# A nanobody against a DUF7448 domain-containing protein

The binder, a nanobody, covered a surface of a DUF7448 domain-containing protein where an acidic helical stretch met loops bearing aromatic side chains and a pair of cysteines. All structures and outcomes here reflect a computer model's view of the interface, not laboratory measurements.

Target sequence: MKYAEDYSWRIHGGRDVIMSSLVGHTIVAIDTDDAKRNIWFTLEGGEILRMFHDQDCCESVYIESIVGNLTDLLGTPLLVAEVVSWADGQDGVPPPILPRRESWMDDEDYADHCTYAVESYRWTFYKFATIRGYVDIRWYGTSNGYYGEGVDLRHINIDEEEGED

Starting binder: QVQLVESGGGLVQAGGSLRLSCAASRSVVILLRIGWYRQAPGKQRELVADISFRGSTNYADSVKGRFTIARDNAKNTAYLQMNSLKPEDTAVYYCNAKPLYAPLEDLWGQGTQVTVSS

This is the structural model for those sequences.
Amino acid sequence: MKYAEDYSWRIHGGRDVIMSSLVGHTIVAIDTDDAKRNIWFTLEGGEILRMFHDQDCCESVYIESIVGNLTDLLGTPLLVAEVVSWADGQDGVPPPILPRRESWMDDEDYADHCTYAVESYRWTFYKFATIRGYVDIRWYGTSNGYYGEGVDLRHINIDEEEGED
Amino acid sequence: QVQLVESGGGLVQAGGSLRLSCAASRSVVILLRIGWYRQAPGKQRELVADISFRGSTNYADSVKGRFTIARDNAKNTAYLQMNSLKPEDTAVYYCNAKPLYAPLEDLWGQGTQVTVSS
Repeated sequence: MKYAEDYSWRIHGGRDVIMSSLVGHTIVAIDTDDAKRNIWFTLEGGEILRMFHDQDCCESVYIESIVGNLTDLLGTPLLVAEVVSWADGQDGVPPPILPRRESWMDDEDYADHCTYAVESYRWTFYKFATIRGYVDIRWYGTSNGYYGEGVDLRHINIDEEEGED
Repeated sequence: QVQLVESGGGLVQAGGSLRLSCAASRSVVILLRIGWYRQAPGKQRELVADISFRGSTNYADSVKGRFTIARDNAKNTAYLQMNSLKPEDTAVYYCNAKPLYAPLEDLWGQGTQVTVSS
């Protein structure tokens, strides 16, 4: 695998993986959380990759949908590993998702919620394929315009491998 | 994390006044509704008053005409003016706020004691 060439990983835990360098690697396990905020990939060599948003204050970033079957990625080399992302105002950005109306909201509360919830948003699609199938992991993020909405894929047990010497 | 900072509680004689304040610890967060709940010993927590982002207010029947809620969106702060206080108003008062960025849970203050003596 190849990694981003900065030192931020020593502070934030794990190392940002260059997506194209995953081609030819084999995933042997995939784990998710109920909150839809993480996916962990275990590679055949023992590397653990975490796909997530590093949460701050005032943003919401989550897995909106997974198209395809994640088990199709297991046990055979990756043929495709790509990421594409769009923010509000960019050409080709998919439409924003309006928030659900909560039971405590009157019409004015909901109108204000909808106005501010789409003020700043980002879609990030992680696209994987093997000979068994194609999977598209679709992340959606919103904020007040001052916080990050991006998604990282990091090799999180690389520090344990640094103890190798 | 955004925290709510409460102030203004204390001991007051019946017929007196107190003003509660509730401020978000971060000024850039948007709070759709801010309000107060209260809980007396052995009783369930009940809504006292809340105020929408645009200033629409709700009051419990027991406090209408005596309590006034207001907010200052520039300071991310709400105020509860409590006039003509009665011993029945004695409780711990909790600030509650509903932040814009779901799925965040409601924010709760730690509570401030209001005691109204006869």

Residues are numbered sequentially along each chain, not by an antibody convention. Each trial edited the binder and was compared with the best design so far, called the parent sequence.

## CDR3 and its neighboring loops

The first trial combined V29T in CDR1 with L100W in CDR3. Val29 had rested on target Cys58, and Leu100 on target His113 and Tyr116. The predicted effect on binding was neutral, and neither edit was kept. Thr29 still met Cys58, while Trp100 held Tyr116 and traded His113 for target Ala117, Thr142 and Ser143. The loss of a salt bridge and a hydrogen bond elsewhere may have offset this wider reach.

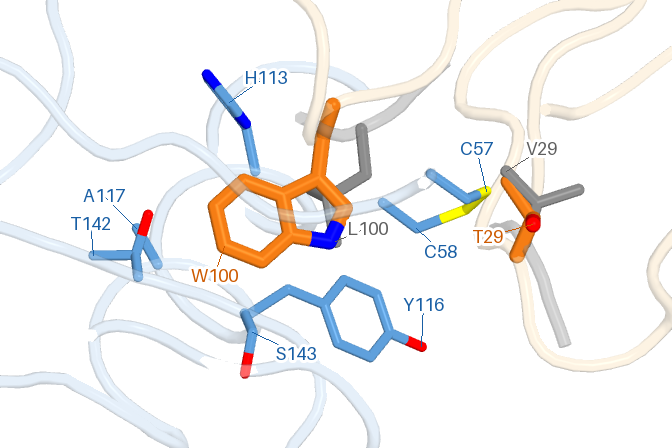
L100W and V29T near target Cys58, His113 and Tyr116, with old side chains gray, new ones orange and target residues blue. Each close-up shows one of several predicted models, with close polar atoms joined by dashes; the text follows the consensus of the predictions, so the two can differ.

Next, A102H replaced a CDR3 alanine whose backbone hydrogen-bonded to target Ser60. Modeling suggested that the binder retained its affinity, and the parent sequence stood. His102 lacked that bond and only grazed target Cys57 and Glu59, so the position probably contributed little.

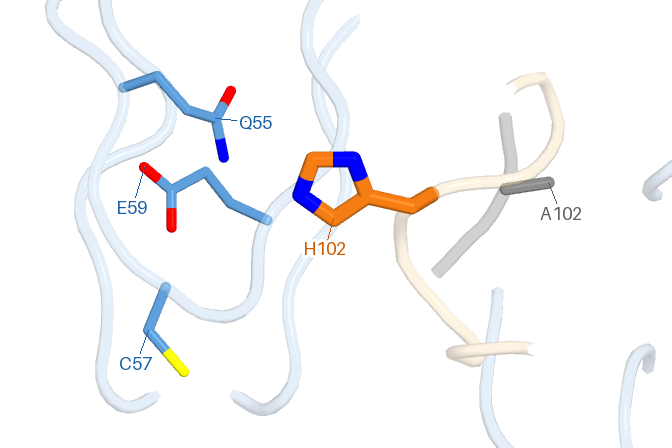
A102H near target Gln55, Cys57 and Glu59.

R54N and L104Y followed together. Arg54 in CDR2 had formed salt bridges with target Glu108 and Asp112, whereas Leu104 in CDR3 had no stable partner. With both edits in place, the binder was predicted to underperform the parent sequence, and they were dropped. No reliable binding pose emerged. Removing a positive charge beside two carboxylates was a plausible cause, but the bulky tyrosine could also have contributed.

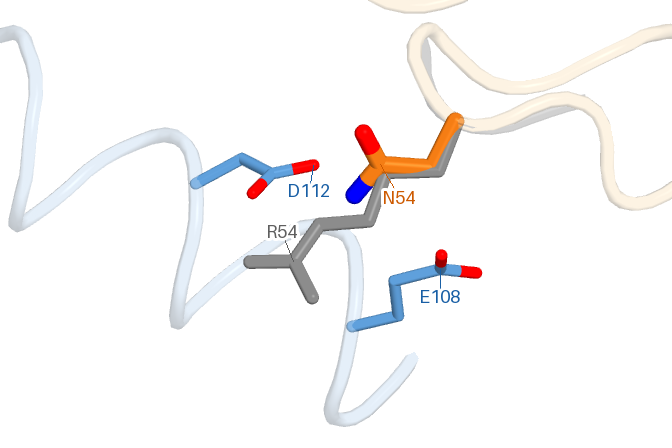
R54N laid onto the earlier pose, beside target Glu108 and Asp112.

L104G then changed the same unengaged leucine alone. The computed verdict was stabilizing for binding, and the variant became the parent sequence. Gly104 merely brushed target Glu102, but binder Pro103 gained packing against that residue and a backbone hydrogen bond to target Trp104. Binder Val28 also reached target Tyr146, although some contacts lapsed, including the salt bridge from binder Arg26 to target Asp56. Shedding the large side chain probably let CDR3 settle differently.

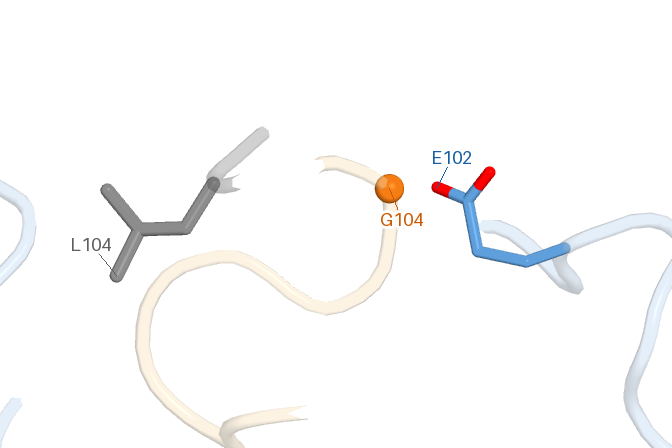
L104G near target Glu102, with the old binder laid onto the new pose.

## Around target Trp104 and Cys58

L32H altered a CDR1 leucine that lay against target Trp104 and His113. Modeling suggested a large loss of affinity, and the edit was rejected. The variant could not be placed with confidence. A flat, polar imidazole was probably a poor substitute for a branched aliphatic group against these rings.

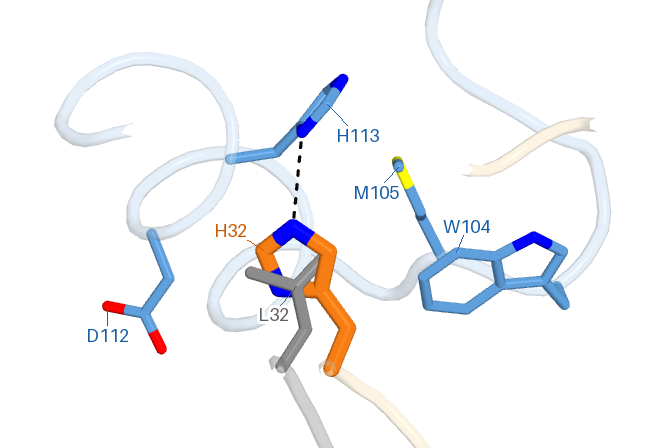
L32H among target Trp104, Met105, Asp112 and His113.

P103D replaced the CDR3 proline that touched target Glu102, Met105 and His113 and hydrogen-bonded through its backbone to target Trp104. The variant was predicted to bind less well than the parent sequence and was set aside. Its pose was uncertain. Aspartate would have removed the ring's backbone restraint and brought negative charge to an acidic surface.

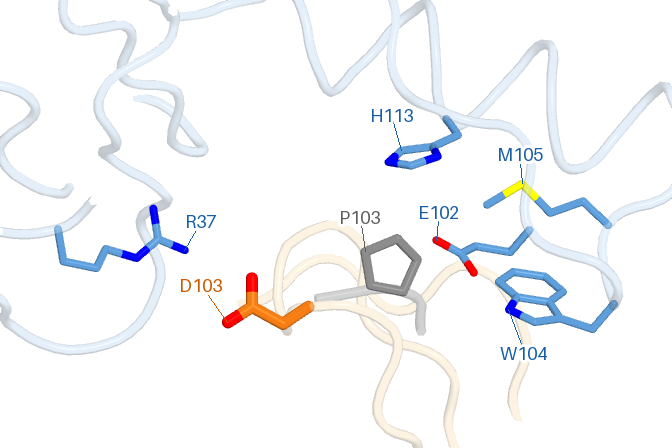
P103D laid onto the earlier pose, near target Glu102, Trp104, Met105 and His113.

Y101W enlarged a CDR3 aromatic residue that leaned on target Cys58. The edit was predicted to stabilize binding and was carried forward. Trp101 covered both Cys58 and Glu59 of the target, so the broader indole probably fitted this loop more fully. Binder Arg26 recovered its salt bridge and Val28 gained a backbone hydrogen bond to target Tyr147, while Leu100 left target His113.

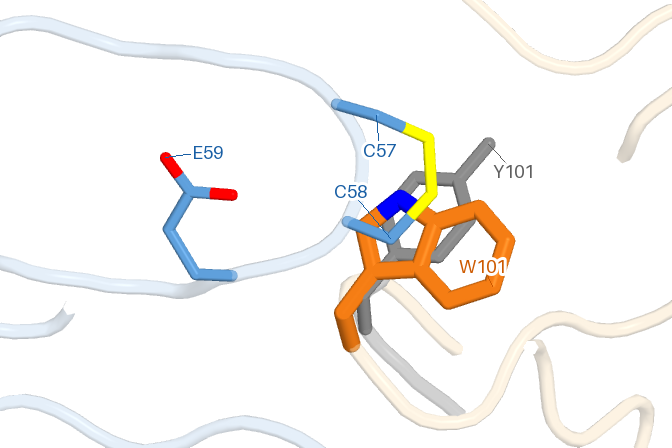
Y101W beside target Cys57, Cys58 and Glu59.

## Target Glu108 and the flanking loops

S56T added a methyl group to a CDR2 serine that hydrogen-bonded to target Glu108. Modeled affinity was essentially unchanged, and serine stayed. Thr56 made the same bond, as befitted another small hydroxyl side chain.

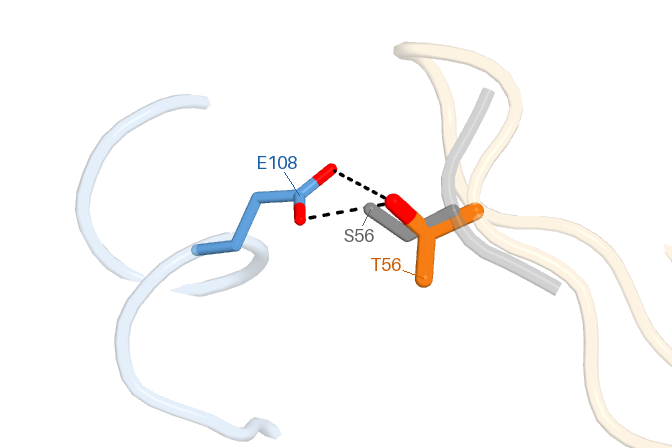
S56T beside target Glu108.

Another trial paired I30S with G104A. Ile30 in CDR1 had contacted target Tyr116, and Gly104 had skimmed target Glu102. With these edits, the binder was predicted to match the parent sequence, which was retained. Ser30 found no lasting partner, while Ala104 still skimmed Glu102. The pose shifted: binder Val28 left target Asn144, Tyr146 and Tyr147 for Cys58, and binder Gln1 reached target Gln55. The new contacts may have compensated for those lost.

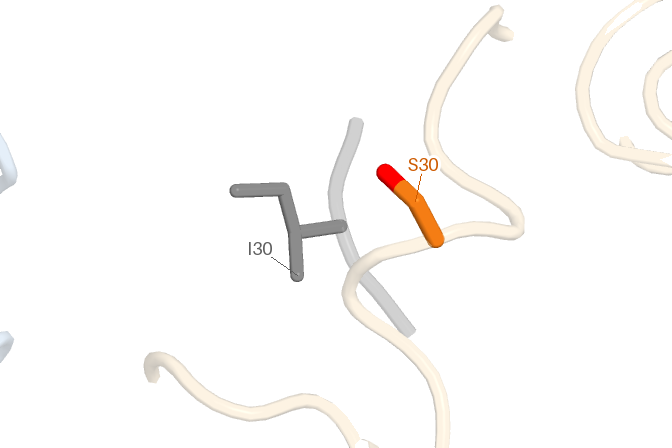
I30S, with the old binder laid onto the new pose and no target residue close enough to be drawn.

L32F was then tried with S52T. Leu32 had sat against target Trp104 and His113, and Ser52 in CDR2 had hydrogen-bonded to target Glu108. The computed verdict was strongly destabilizing for binding, and both were discarded. No dependable pose was found. Together with L32H, this suggested that rings fitted position 32 poorly, although the threonine's share remained unknown.

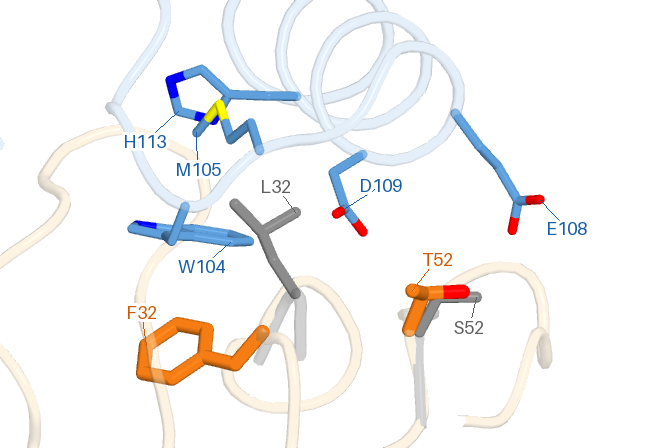
L32F and S52T laid onto the earlier pose, near target Trp104, Glu108 and His113.

W101L exchanged the indole lying on target Cys58 and Glu59 for an aliphatic group. Modeling suggested that affinity fell sharply, so tryptophan stayed. The variant had no well-defined pose. Since tyrosine had also served here, the site probably needed a broad aromatic face rather than hydrophobicity alone.

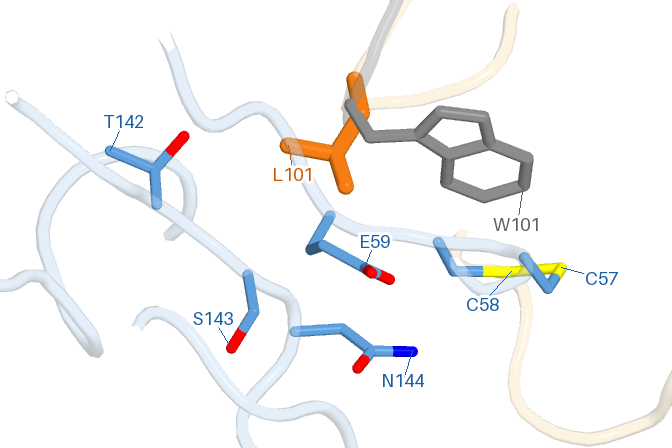
W101L near target Cys58, Glu59 and Asn144.

S56Y returned to the serine bonded to target Glu108. With tyrosine in place, the binder was predicted to fall behind the parent sequence, and the edit was dropped. Tyr56 pressed against Glu108 without the hydrogen bond, and binder Arg54 lost its packing there. The ring may have crowded a spot that had accommodated threonine.

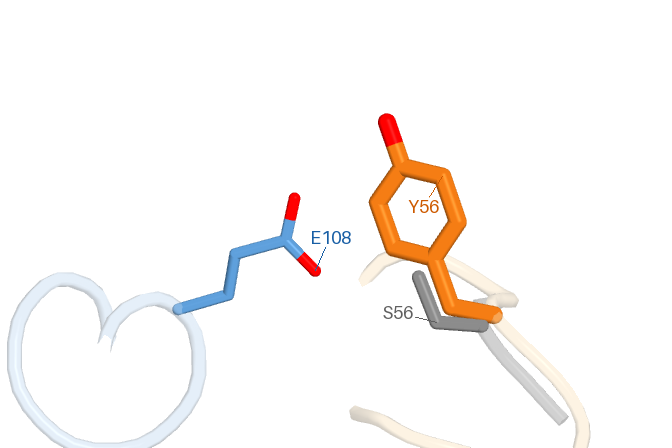
S56Y beside target Glu108.

P103Y revisited the proline nestled among target Glu102, Trp104, Met105 and His113. The edit was predicted to destabilize binding severely and was not kept. Tyr103 made only glancing contact with Glu102, and binder Val28 lost its bond to target Tyr147, though Leu100 regained His113. Like the aspartate result, this pointed to a need for proline's compact, rigid shape.

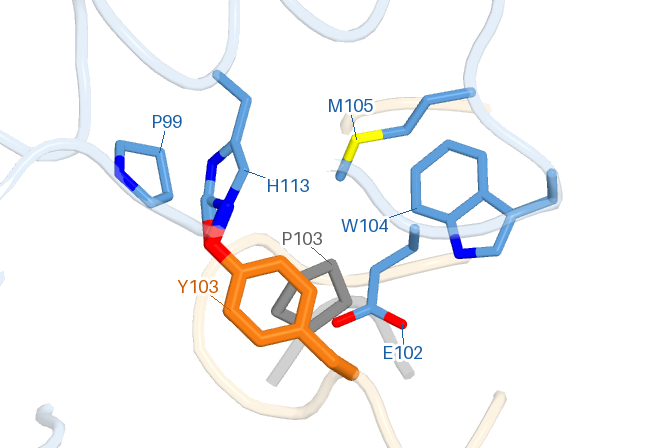
P103Y near target Glu102, Trp104, Met105 and His113.

## The helical face around target Tyr116

F53V was combined with L100H. Phe53 in CDR2 had lain on target Tyr116, and Leu100 on target Tyr116 and Ala117. Modeling suggested that the binder gained affinity, and both edits entered the parent sequence. Val53 contacted target Asp112, while His100 kept the leucine's partners and added packing and a hydrogen bond with target His113. Binder Ile30, Leu32 and Arg33 gained contacts with target Asn144, Tyr116 and Asp109, respectively, although Ser56 lost its bond to target Glu108. The helix may have seated more closely, but neither edit could be credited alone.

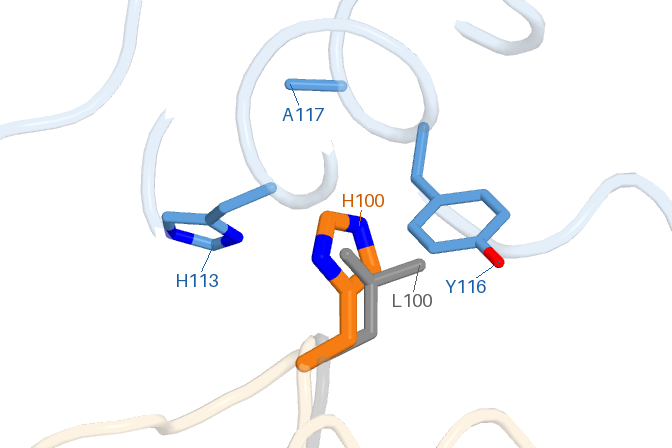
L100H beside target His113, Tyr116 and Ala117.

H100V replaced the histidine that touched target His113, Tyr116 and Ala117. The variant was predicted to underperform the parent sequence, so histidine remained. Val100 held Tyr116 and Ala117 but lost His113 entirely. Binder Ser56 regained its bond to target Glu108 as Ser52 lost its own, and the recent gains at Ile30 and Leu32 disappeared. Valine's short, nonpolar side chain could not supply the hydrogen bond, which probably contributed to the decline.

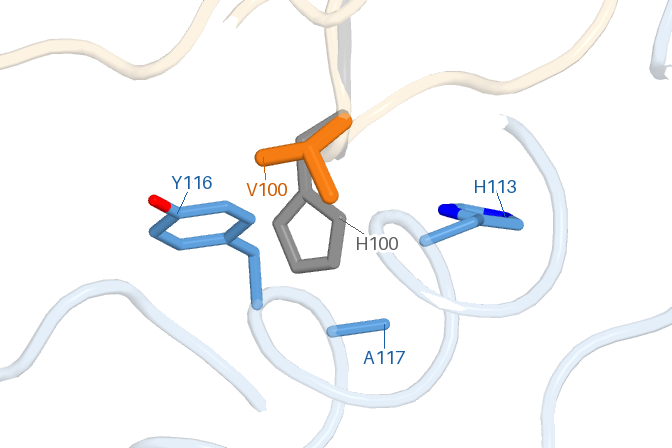
H100V beside target His113, Tyr116 and Ala117.

## The whole interface

The best design carried F53V, L100H, Y101W and L104G. It was predicted to bind far better than the starting nanobody, with moderate confidence in the modeled interface.

Final binder: QVQLVESGGGLVQAGGSLRLSCAASRSVVILLRIGWYRQAPGKQRELVADISVRGSTNYADSVKGRFTIARDNAKNTAYLQMNSLKPEDTAVYYCNAKPHWAPGEDLWGQGTQVTVSS

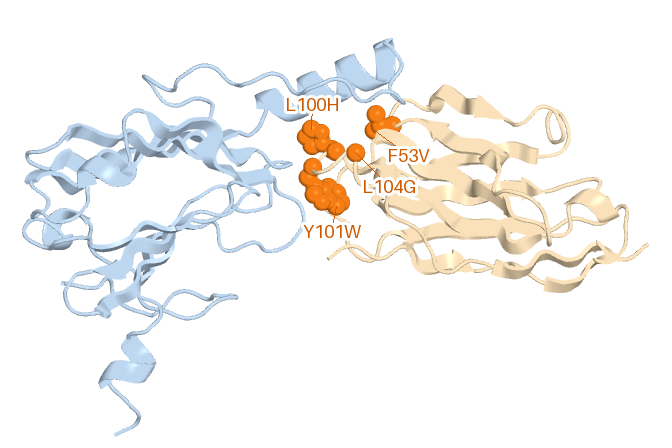
The final complex, with the target pale blue, the binder pale orange and side chains that differ from the start as orange spheres.

The predictions favored shape-matched packing bordered by positive charge. On the binder, this meant leucine at 32 against target Trp104 and His113, a broad aromatic at 101 over target Cys58 and Glu59, and proline at 103 beside target Met105. Histidine at 100, accompanied by valine at 53, suited the helix and supplied a hydrogen bond to target His113. Binder Arg26, Arg33 and Arg54 paired with target Asp56, Asp106 and Asp109, and Asp112, respectively, although none was tested alone.

Small side chains were favored at binder positions 56 and 104. The changes to avoid were rings at 32, leucine at 101, valine at 100, tyrosine at 56, replacement of Pro103 and, more tentatively, loss of the charge at 54.